Side-chain swaps in a minibinder against Staphylococcus TRAP

The target was the signal transduction protein TRAP from Staphylococcus.

Target sequence: MITINAIMKVNPAQRENYLELVKPLVEGANNEPGSLFYQHFEQTNEPNTFAFIERYEDEAAVEAHNNSAHFQQFFKEVSQYLVEKPEIKVLQDKA

Starting binder sequence: NDLEELEEKEFKKFKKYSMKPMRLFREKMEKAKGDGTGELKATLEFGFFQAEFIFNPDGMSKEEREELEKELEEIKKEMNQ

Co-folded model of the target and the binder:
């Protein structure tokens, strides 16, 4: 199982554009066979700081997600809405 | 345009190198015969973000873990060339 956490710090002026970009990503990710969990959250004490919490069966499931049209669209467009680089942690165990 | 070309280049780099640590770890764990424990971390930078890979190599020997660490460093070098 592979767990991915991504922290996104969004420009307040771009909040609505960012949230519209996220919708098809989350929907598409949850329709992937190897995606076990894919949700997007906002920090309660820091507006416009968001987290993706993602779980995948294996590295092949991650690769399928990375090759998806919904991820490629997100990756292409998201940087214009951020105030800093995303923090991403990938956790992998033997199973 | 130049921005679109840069984004595509960075995306291709991300796709190529983001999978290598995960695939390497899986391959090593499939062969592991040891009883070692503890976390192993590797950090890769992809232009506009940084990814920290955290592996649990339970079952790897010390030698197997050292080999994994060396190969992860080789991936980092290759990516940055």
């Amino acid at each position: 199982m592979i767990t991915i956490n991504a922290i996104m710090k969004v420009n307040p002026a771009q909040r609505e554009n960012y949230l519209e970009l996220v919708k098809p990503l989350v929907e598409g990710a949850n329709n992937e066979p190897g995606s076990l969990f894919y949700q997007h959250f906002e920090q309660t004490n820091e507006p416009n700081t968001f987290a993706f919490i993602e779980r995948y069966e294996d590295e092949a499931a991650v690769e399928a997600h990375n090759n998806s049209a919904h991820f490629q669209q997100f990756f292409k467009e998201v940087s214009q809405y951020l105030v800093e680089k995303p923090e991403i942690k990938v956790l992998q165990d033997k199973a | 345009n130049d921005l679109e070309e840069l984004e595509e280049k960075e995306f291709k780099k991300f796709k190529k190198y983001s999978m290598k640590p995960m695939r390497l770890f899986r391959e090593k764990m499939e062969k592991a015969k040891g009883d070692g424990t503890g976390e192993l971390k590797a950090t890769l930078e992809f232009g506009f973000f940084q990814a920290e890979f955290i592996f649990n190599p339970d079952g790897m020997s010390k030698e197997e873990r050292e080999e994994l660490e060396k190969e992860l460093e080789e991936i980092k070098k290759e990516m940055n060339q």

All structures and binding outcomes here were predicted by computer, and none was measured in an experiment.

Step 1. Swapping F to Y at position 14 and E to A at position 52 of the starting binder greatly reduced predicted affinity. In the binder's first helix, F14 had rested against target N66, F71 and F75. In its second strand, E52 had paired backbones with target I88 and V90 and formed a salt bridge with K89. The variant could not be placed reliably on the target. A hydroxyl pushed into a largely nonpolar patch or the missing charge could have been responsible, but the swaps were not separated. The start remained the running best.

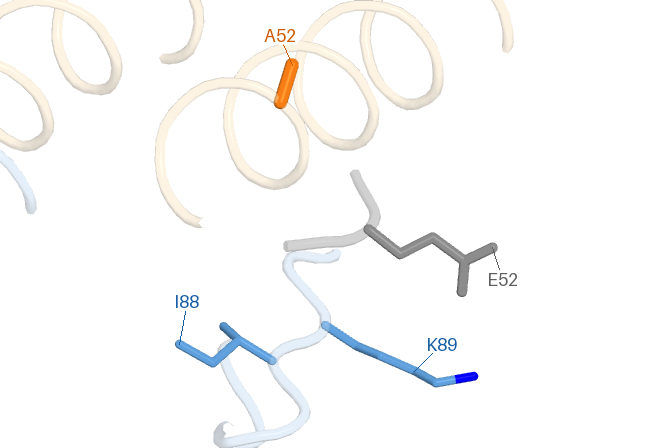
E to A at position 52, overlaid on the earlier pose, with the old side chain gray, the new one orange and target I88 and K89 blue. Throughout, dashed lines are the polar contacts of just the one model drawn; the text counts only contacts that most of the models share.

Step 2. For the variant with F to G at position 48, predicted affinity was similar to that of the running best. This binder loop residue had only grazed target F75, K85 and P86, and glycine still grazed K85 and P86. Nearby, binder Q50 gained a backbone hydrogen bond with target P86. The ring apparently contributed little, despite its size. The swap was not kept.

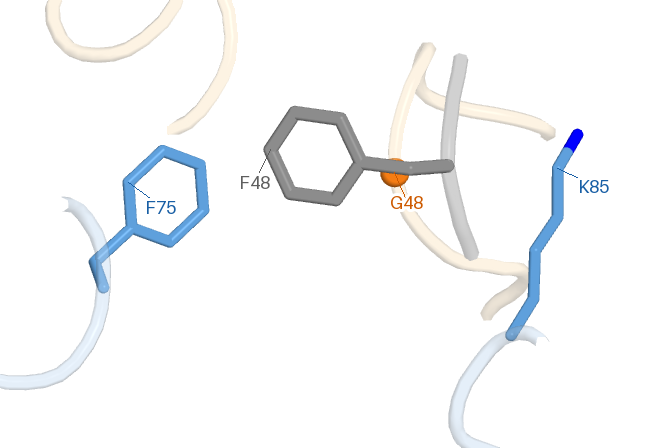
F to G at position 48, beside target F75 and K85.

Step 3. As I read the prediction, G to L at position 47 was a large loss for binding. The backbone of binder G47, in the same loop, had hydrogen-bonded to target K85, whereas the variant had no dependable bound arrangement. Leucine may have disturbed the loop in this particular sequence, though the contacts did not establish a cause. The swap was dropped.

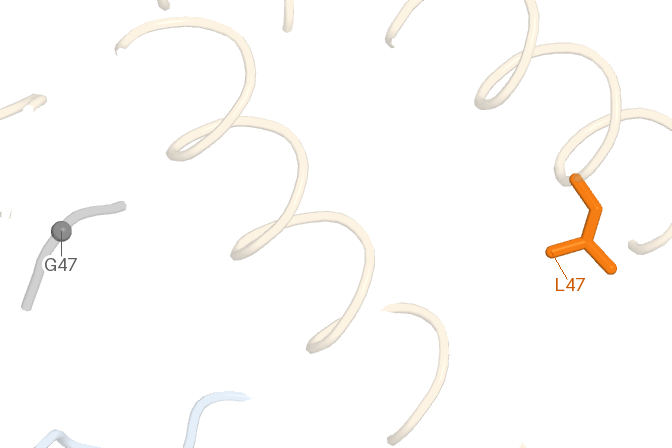
G to L at position 47, overlaid on the earlier pose, with no target residue near enough to draw.

Step 4. The swap of E to Y at position 4 was neutral with respect to predicted affinity. Binder E4, early in the first helix, had formed a salt bridge with target K76, and tyrosine found no lasting partner. Salt bridges exposed to water often add little net stability, which may be why this one was dispensable. The running best was unchanged.

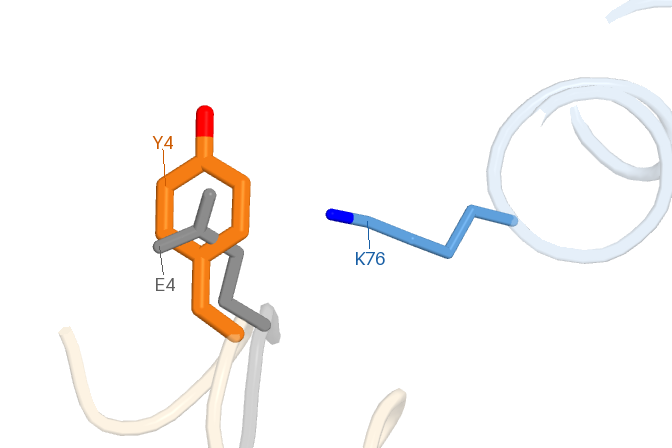
E to Y at position 4, with target K76.

Step 5. With M to Q at position 19 and N to D at position 56, modelled affinity was lower than for the running best. Binder M19 had lain across E59, V62 and E63 on a target helix, while glutamine reached only E63. On the binder's second strand, N56 had shared a backbone hydrogen bond with target Q92, while aspartate merely brushed Q92 and K94. Either the thinner helix packing or the loosened strand end could have explained the decline. Neither swap was kept.

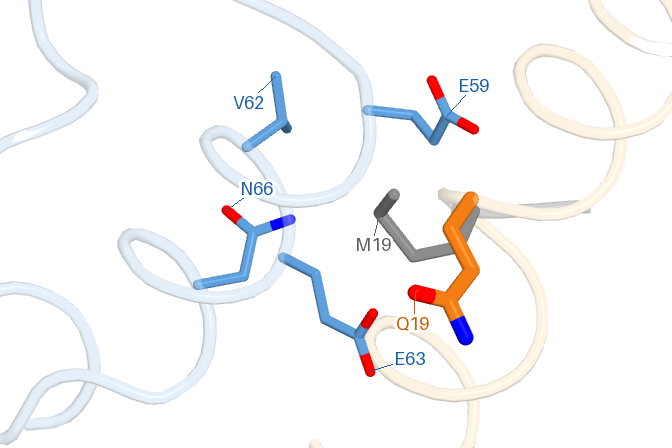
M to Q at position 19, with target E59, V62, E63 and N66.

Step 6. I read E to S at position 10 with F to K at position 55 as a predicted loss for binding. In the binder's helix, serine settled against target F75, which glutamate had only skimmed. On the strand, lysine still leaned on target Q92, as phenylalanine had. Elsewhere, binder F11, M22 and M29 lost their packing with target F71, V62 and K94, respectively. Despite some new contacts, the helix seemed less well seated, and the pair was set aside.

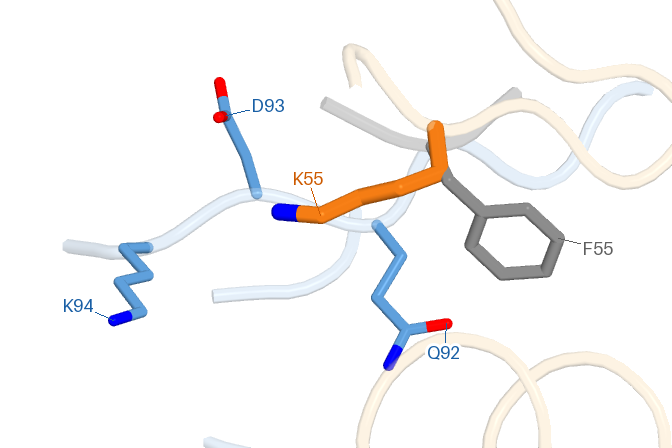
F to K at position 55, with target Q92, D93 and K94.

Step 7. The swap of Q to F at position 50 sharply reduced computed affinity. Binder Q50, at the beginning of the second strand, had been joined to target I88 by backbone hydrogen bonding, and no trustworthy complex emerged for the variant. Phenylalanine offers the same backbone groups, so its bulky ring presumably interfered with how the strands met. The start stayed the running best.

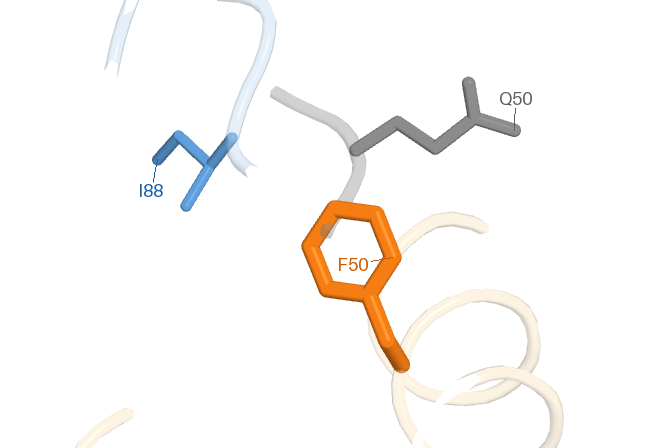
Q to F at position 50, overlaid on the earlier pose beside target I88.

Step 8. The variant with A to I at position 51 had higher predicted affinity than the running best. Alanine on the binder's second strand had touched target I88, and isoleucine reached both I88 and V90. Its branched, nonpolar side chain suits a strand and probably covered this hydrophobic surface more fully. Binder E8 also gained a salt bridge with target K76, and binder F48 came against target L82 and E84. This variant became the running best.

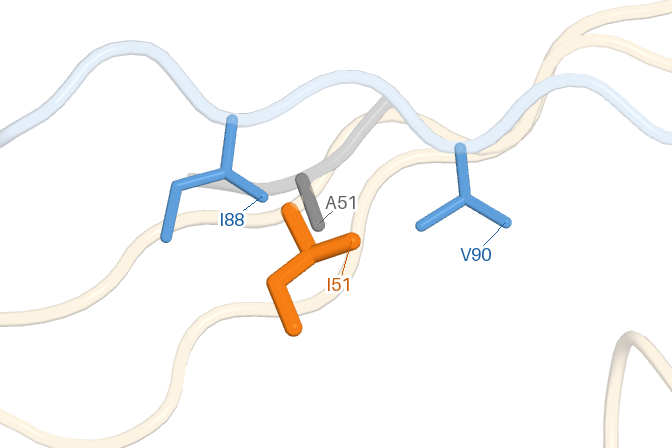
A to I at position 51, with target I88 and V90.

Step 9. To my eye, P to H at position 21 with E to M at position 52 was a loss for modelled binding. Binder P21, in the helix, had made no persistent target contact, and histidine only just reached target Q92. Methionine preserved the backbone pairing with target I88 and V90 and lay against K89, but offered that lysine no opposite charge. Binder M19 and M22 also lost touch with target V62 and V90, respectively. The missing charge or an altered helix might have been the cause, and both swaps were discarded.

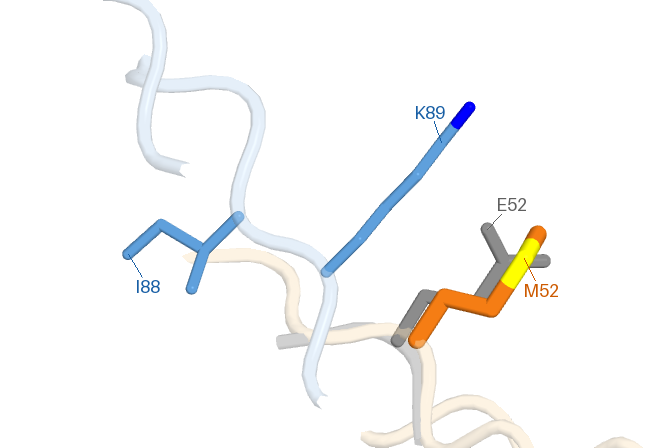
E to M at position 52, with target I88 and K89.

Step 10. Swapping F to I at position 53, I to L at position 54 and F to Q at position 55 reduced predicted affinity. Along the binder's second strand, I53 still met target V90. Binder L54 kept the backbone pairing and the contact with target L91, but lost K89. Binder Q55 hydrogen-bonded to target Q92 where the ring had packed, and binder F25 came away from target Q92 and D93. The new polar bond apparently did not repay the lost packing, although no single swap could be blamed. None was retained.

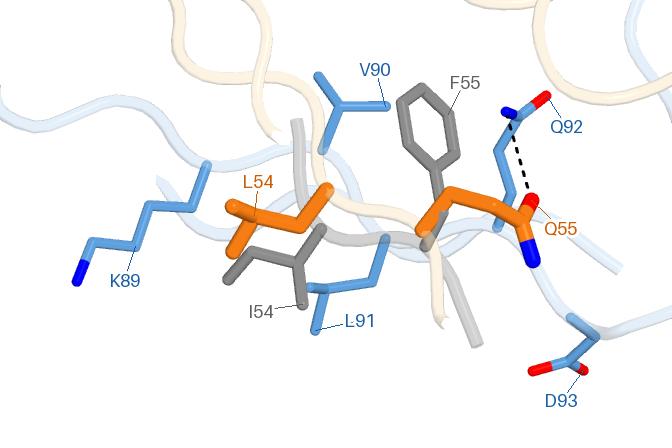
I to L at position 54 and F to Q at position 55, with target K89, V90, L91, Q92 and D93.

Step 11. For E to L at position 7 with Q to S at position 50, computed affinity was higher than for the running best. In the binder's helix, E7 had skimmed target K76, and leucine lightly touched both F75 and K76. Binder Q50 had by then been only loosely engaged with target P86 and I88, whereas serine made backbone hydrogen bonds with both. Binder F46 gained a backbone hydrogen bond to target K85 as well. A small residue at position 50 may have let the strands close up, consistent with step 7, though its effect was not isolated. Both swaps were carried forward.

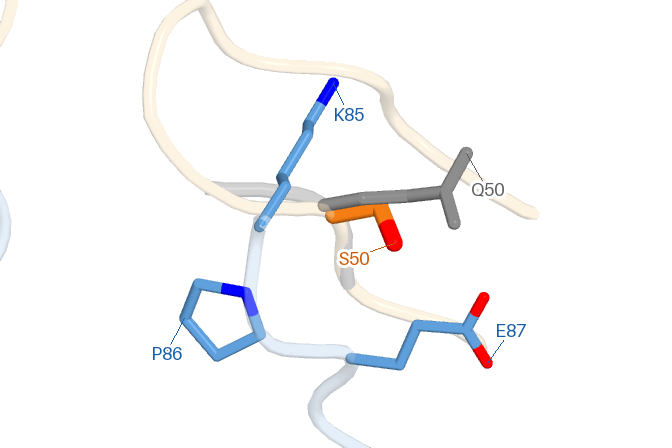
Q to S at position 50, with target K85, P86 and E87.

Step 12. I took P to V at position 57 to be a gain for predicted binding. Neither residue, in the loop after the binder's second strand, made lasting contact with the target. However, neighbouring N56 gained a hydrogen bond to target D93, and binder K15 gained one to target N67. Proline restricts the backbone, so replacing it may have let the end of the strand settle more favorably. The swap joined the running best.

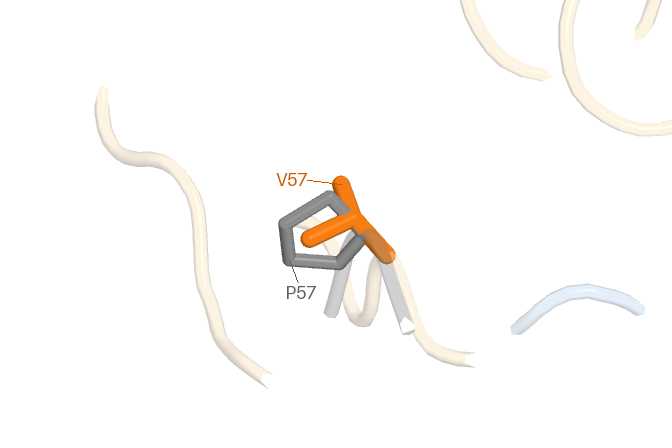
P to V at position 57, with no target residue near enough to draw.

Step 13. Swapping A to F at position 42, G to F at position 47 and I to M at position 51 enhanced predicted affinity. Position 42, on the binder's first strand, had no stable target contact before or after, and loop position 47 still only brushed target K85. Methionine touched target I88 and V90 more lightly than isoleucine had. Binder F48 gained packing with target S79, while binder E52 came near the like charge of target E87. These contacts did not explain the gain. The result did show that position 47 could hold a large residue in this setting, despite step 3. All three swaps were kept.

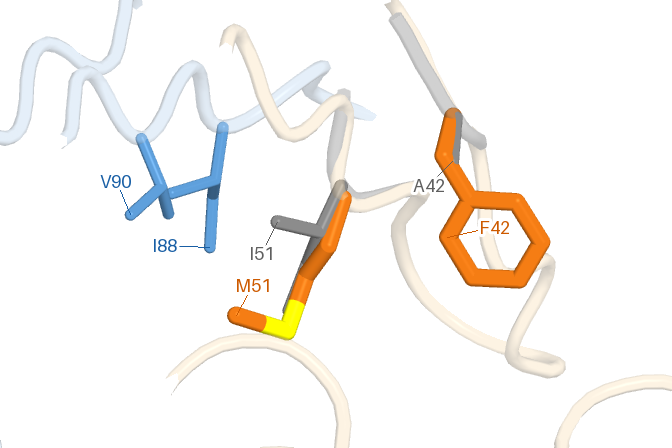
I to M at position 51 and A to F at position 42, with target I88 and V90.

Step 14. With F to A at position 49, expected affinity was far lower than for the running best. From the binder's loop, F49 had nestled among target F75, P86 and I88, spanning a helix and the pairing strand. The alanine variant could not be positioned with any certainty. A methyl group probably left this hydrophobic site unfilled, which pointed to F49 as an anchor, unlike its neighbour F48. The swap was rejected.

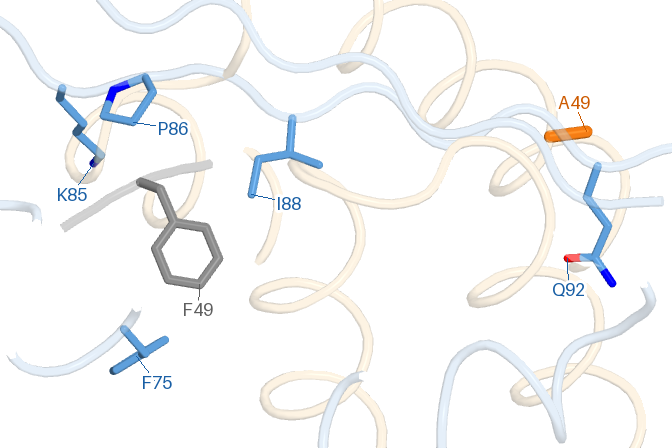
F to A at position 49, overlaid on the earlier pose with target F75, K85, P86, I88 and Q92.

Step 15. As I saw it, M to K at position 19 was a non-event for predicted binding. In the binder's helix, lysine gave up methionine's packing with target E59 and V62, but stayed against E63 and formed a salt bridge with it. Charge pairing plausibly offset the lost packing, a compensation unavailable to glutamine in step 5. The running best kept methionine.

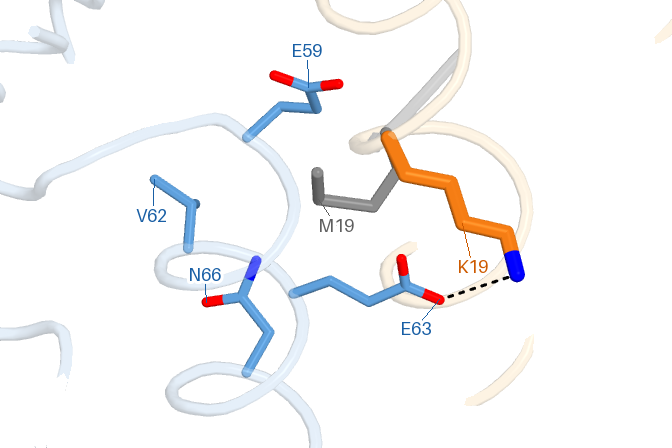
M to K at position 19, with target E59, V62, E63 and N66.

Step 16. Swapping E to D at position 10 and F to Y at position 25 was neutral for modelled affinity. Both sat in the binder's first helix. Aspartate lay more closely against target F75 than glutamate had. Tyrosine kept the ring's contacts with target Q92 and D93, and also reached K94 and hydrogen-bonded to its backbone. Binder F11, meanwhile, lost contact with target F71, which may have cancelled any benefit. Neither swap was adopted.

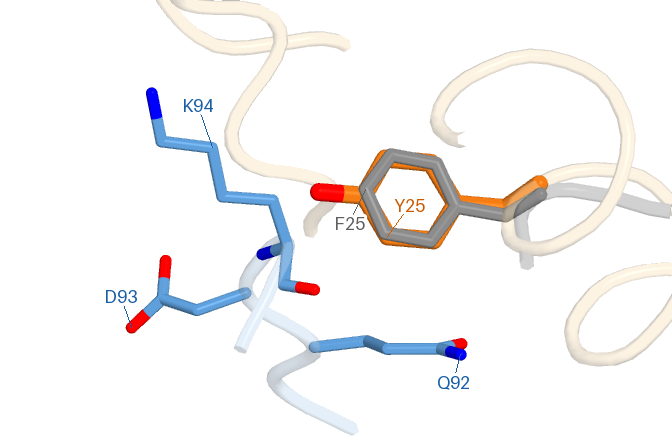
F to Y at position 25, with target Q92, D93 and K94.

Step 17. The variant with E to D at position 10 alone had predicted affinity similar to that of the running best. Either acid only skimmed target F75. Binder F11 again lost target F71, and binder M22 and F49 lost target I2 and I88, respectively, without evident cost. Read alongside step 16, this suggested that the tyrosine and its extra hydrogen bond had also made little difference. The swap was not kept.

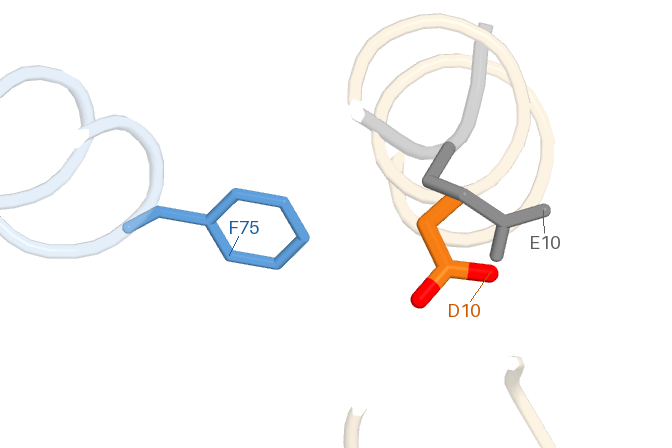
E to D at position 10, with target F75.

Step 18. I judged L to S at position 7 with F to M at position 14 a non-event for computed binding. Binder L7 had rested on target K76, while serine only grazed F75 and K76. Methionine met the same target residues as F14, namely N66, F71 and F75. Further along the helix, binder K15 gained packing with target N66 and N67, and binder S18 a hydrogen bond to N66. A flexible nonpolar chain thus seemed able to stand in for the ring, at least in this pairing. The running best was unchanged.

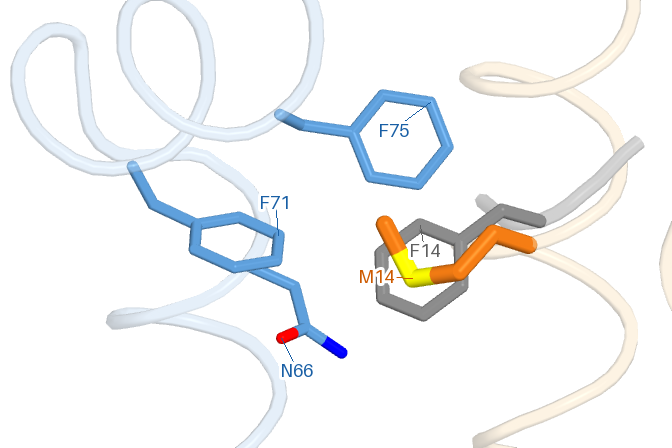
F to M at position 14, with target N66, F71 and F75.

The best design overall was the one from step 13, predicted to bind far better than the start. It carried E to L at position 7, A to F at position 42, G to F at position 47, Q to S at position 50, A to M at position 51 and P to V at position 57.

Final binder sequence: NDLEELLEKEFKKFKKYSMKPMRLFREKMEKAKGDGTGELKFTLEFFFFSMEFIFNVDGMSKEEREELEKELEEIKKEMNQ

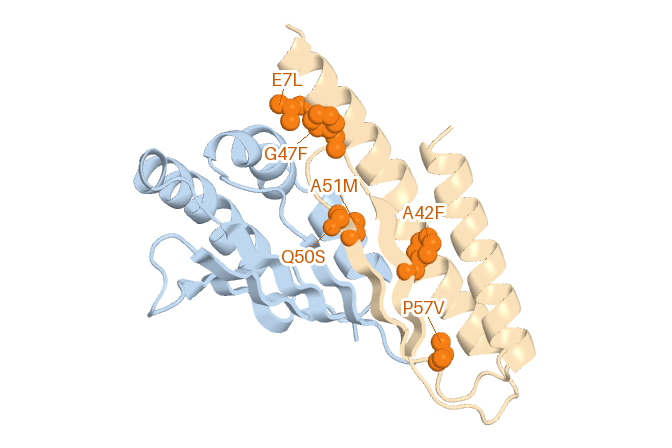
The whole final complex, with the target pale blue, the binder pale orange and the side chains that differ from the start as orange spheres.

The predictions favored a binder whose second strand paired backbones with the target from P86 to Q92, preceded by a large hydrophobic anchor, F49, against target F75, P86 and I88. On that binder strand, the better designs had a small residue at position 50, a nonpolar one larger than alanine at 51, an acid at 52 facing target K89, and bulky hydrophobic residues at 53 to 55. Just beyond it, they kept N56, and valine was preferred to proline at 57.

The binder's first helix carried most of the remaining interface. The favored designs set large nonpolar residues at positions 11 and 14 against target F71 and F75, methionines at 19 and 22 around target V62, and arginines at 23 and 26 opposite target E63 and E59. An aromatic ring at binder position 25 covered target Q92 and D93. Binder positions 4, 10 and 48 tolerated some change, and 19 accepted lysine.

The predictions argued most clearly against alanine at binder position 49, phenylalanine at 50 and, in the starting sequence, leucine at 47. Removing the acid at 52 or the ring at 55 also accompanied weaker predicted binding each time, though always in company with other swaps.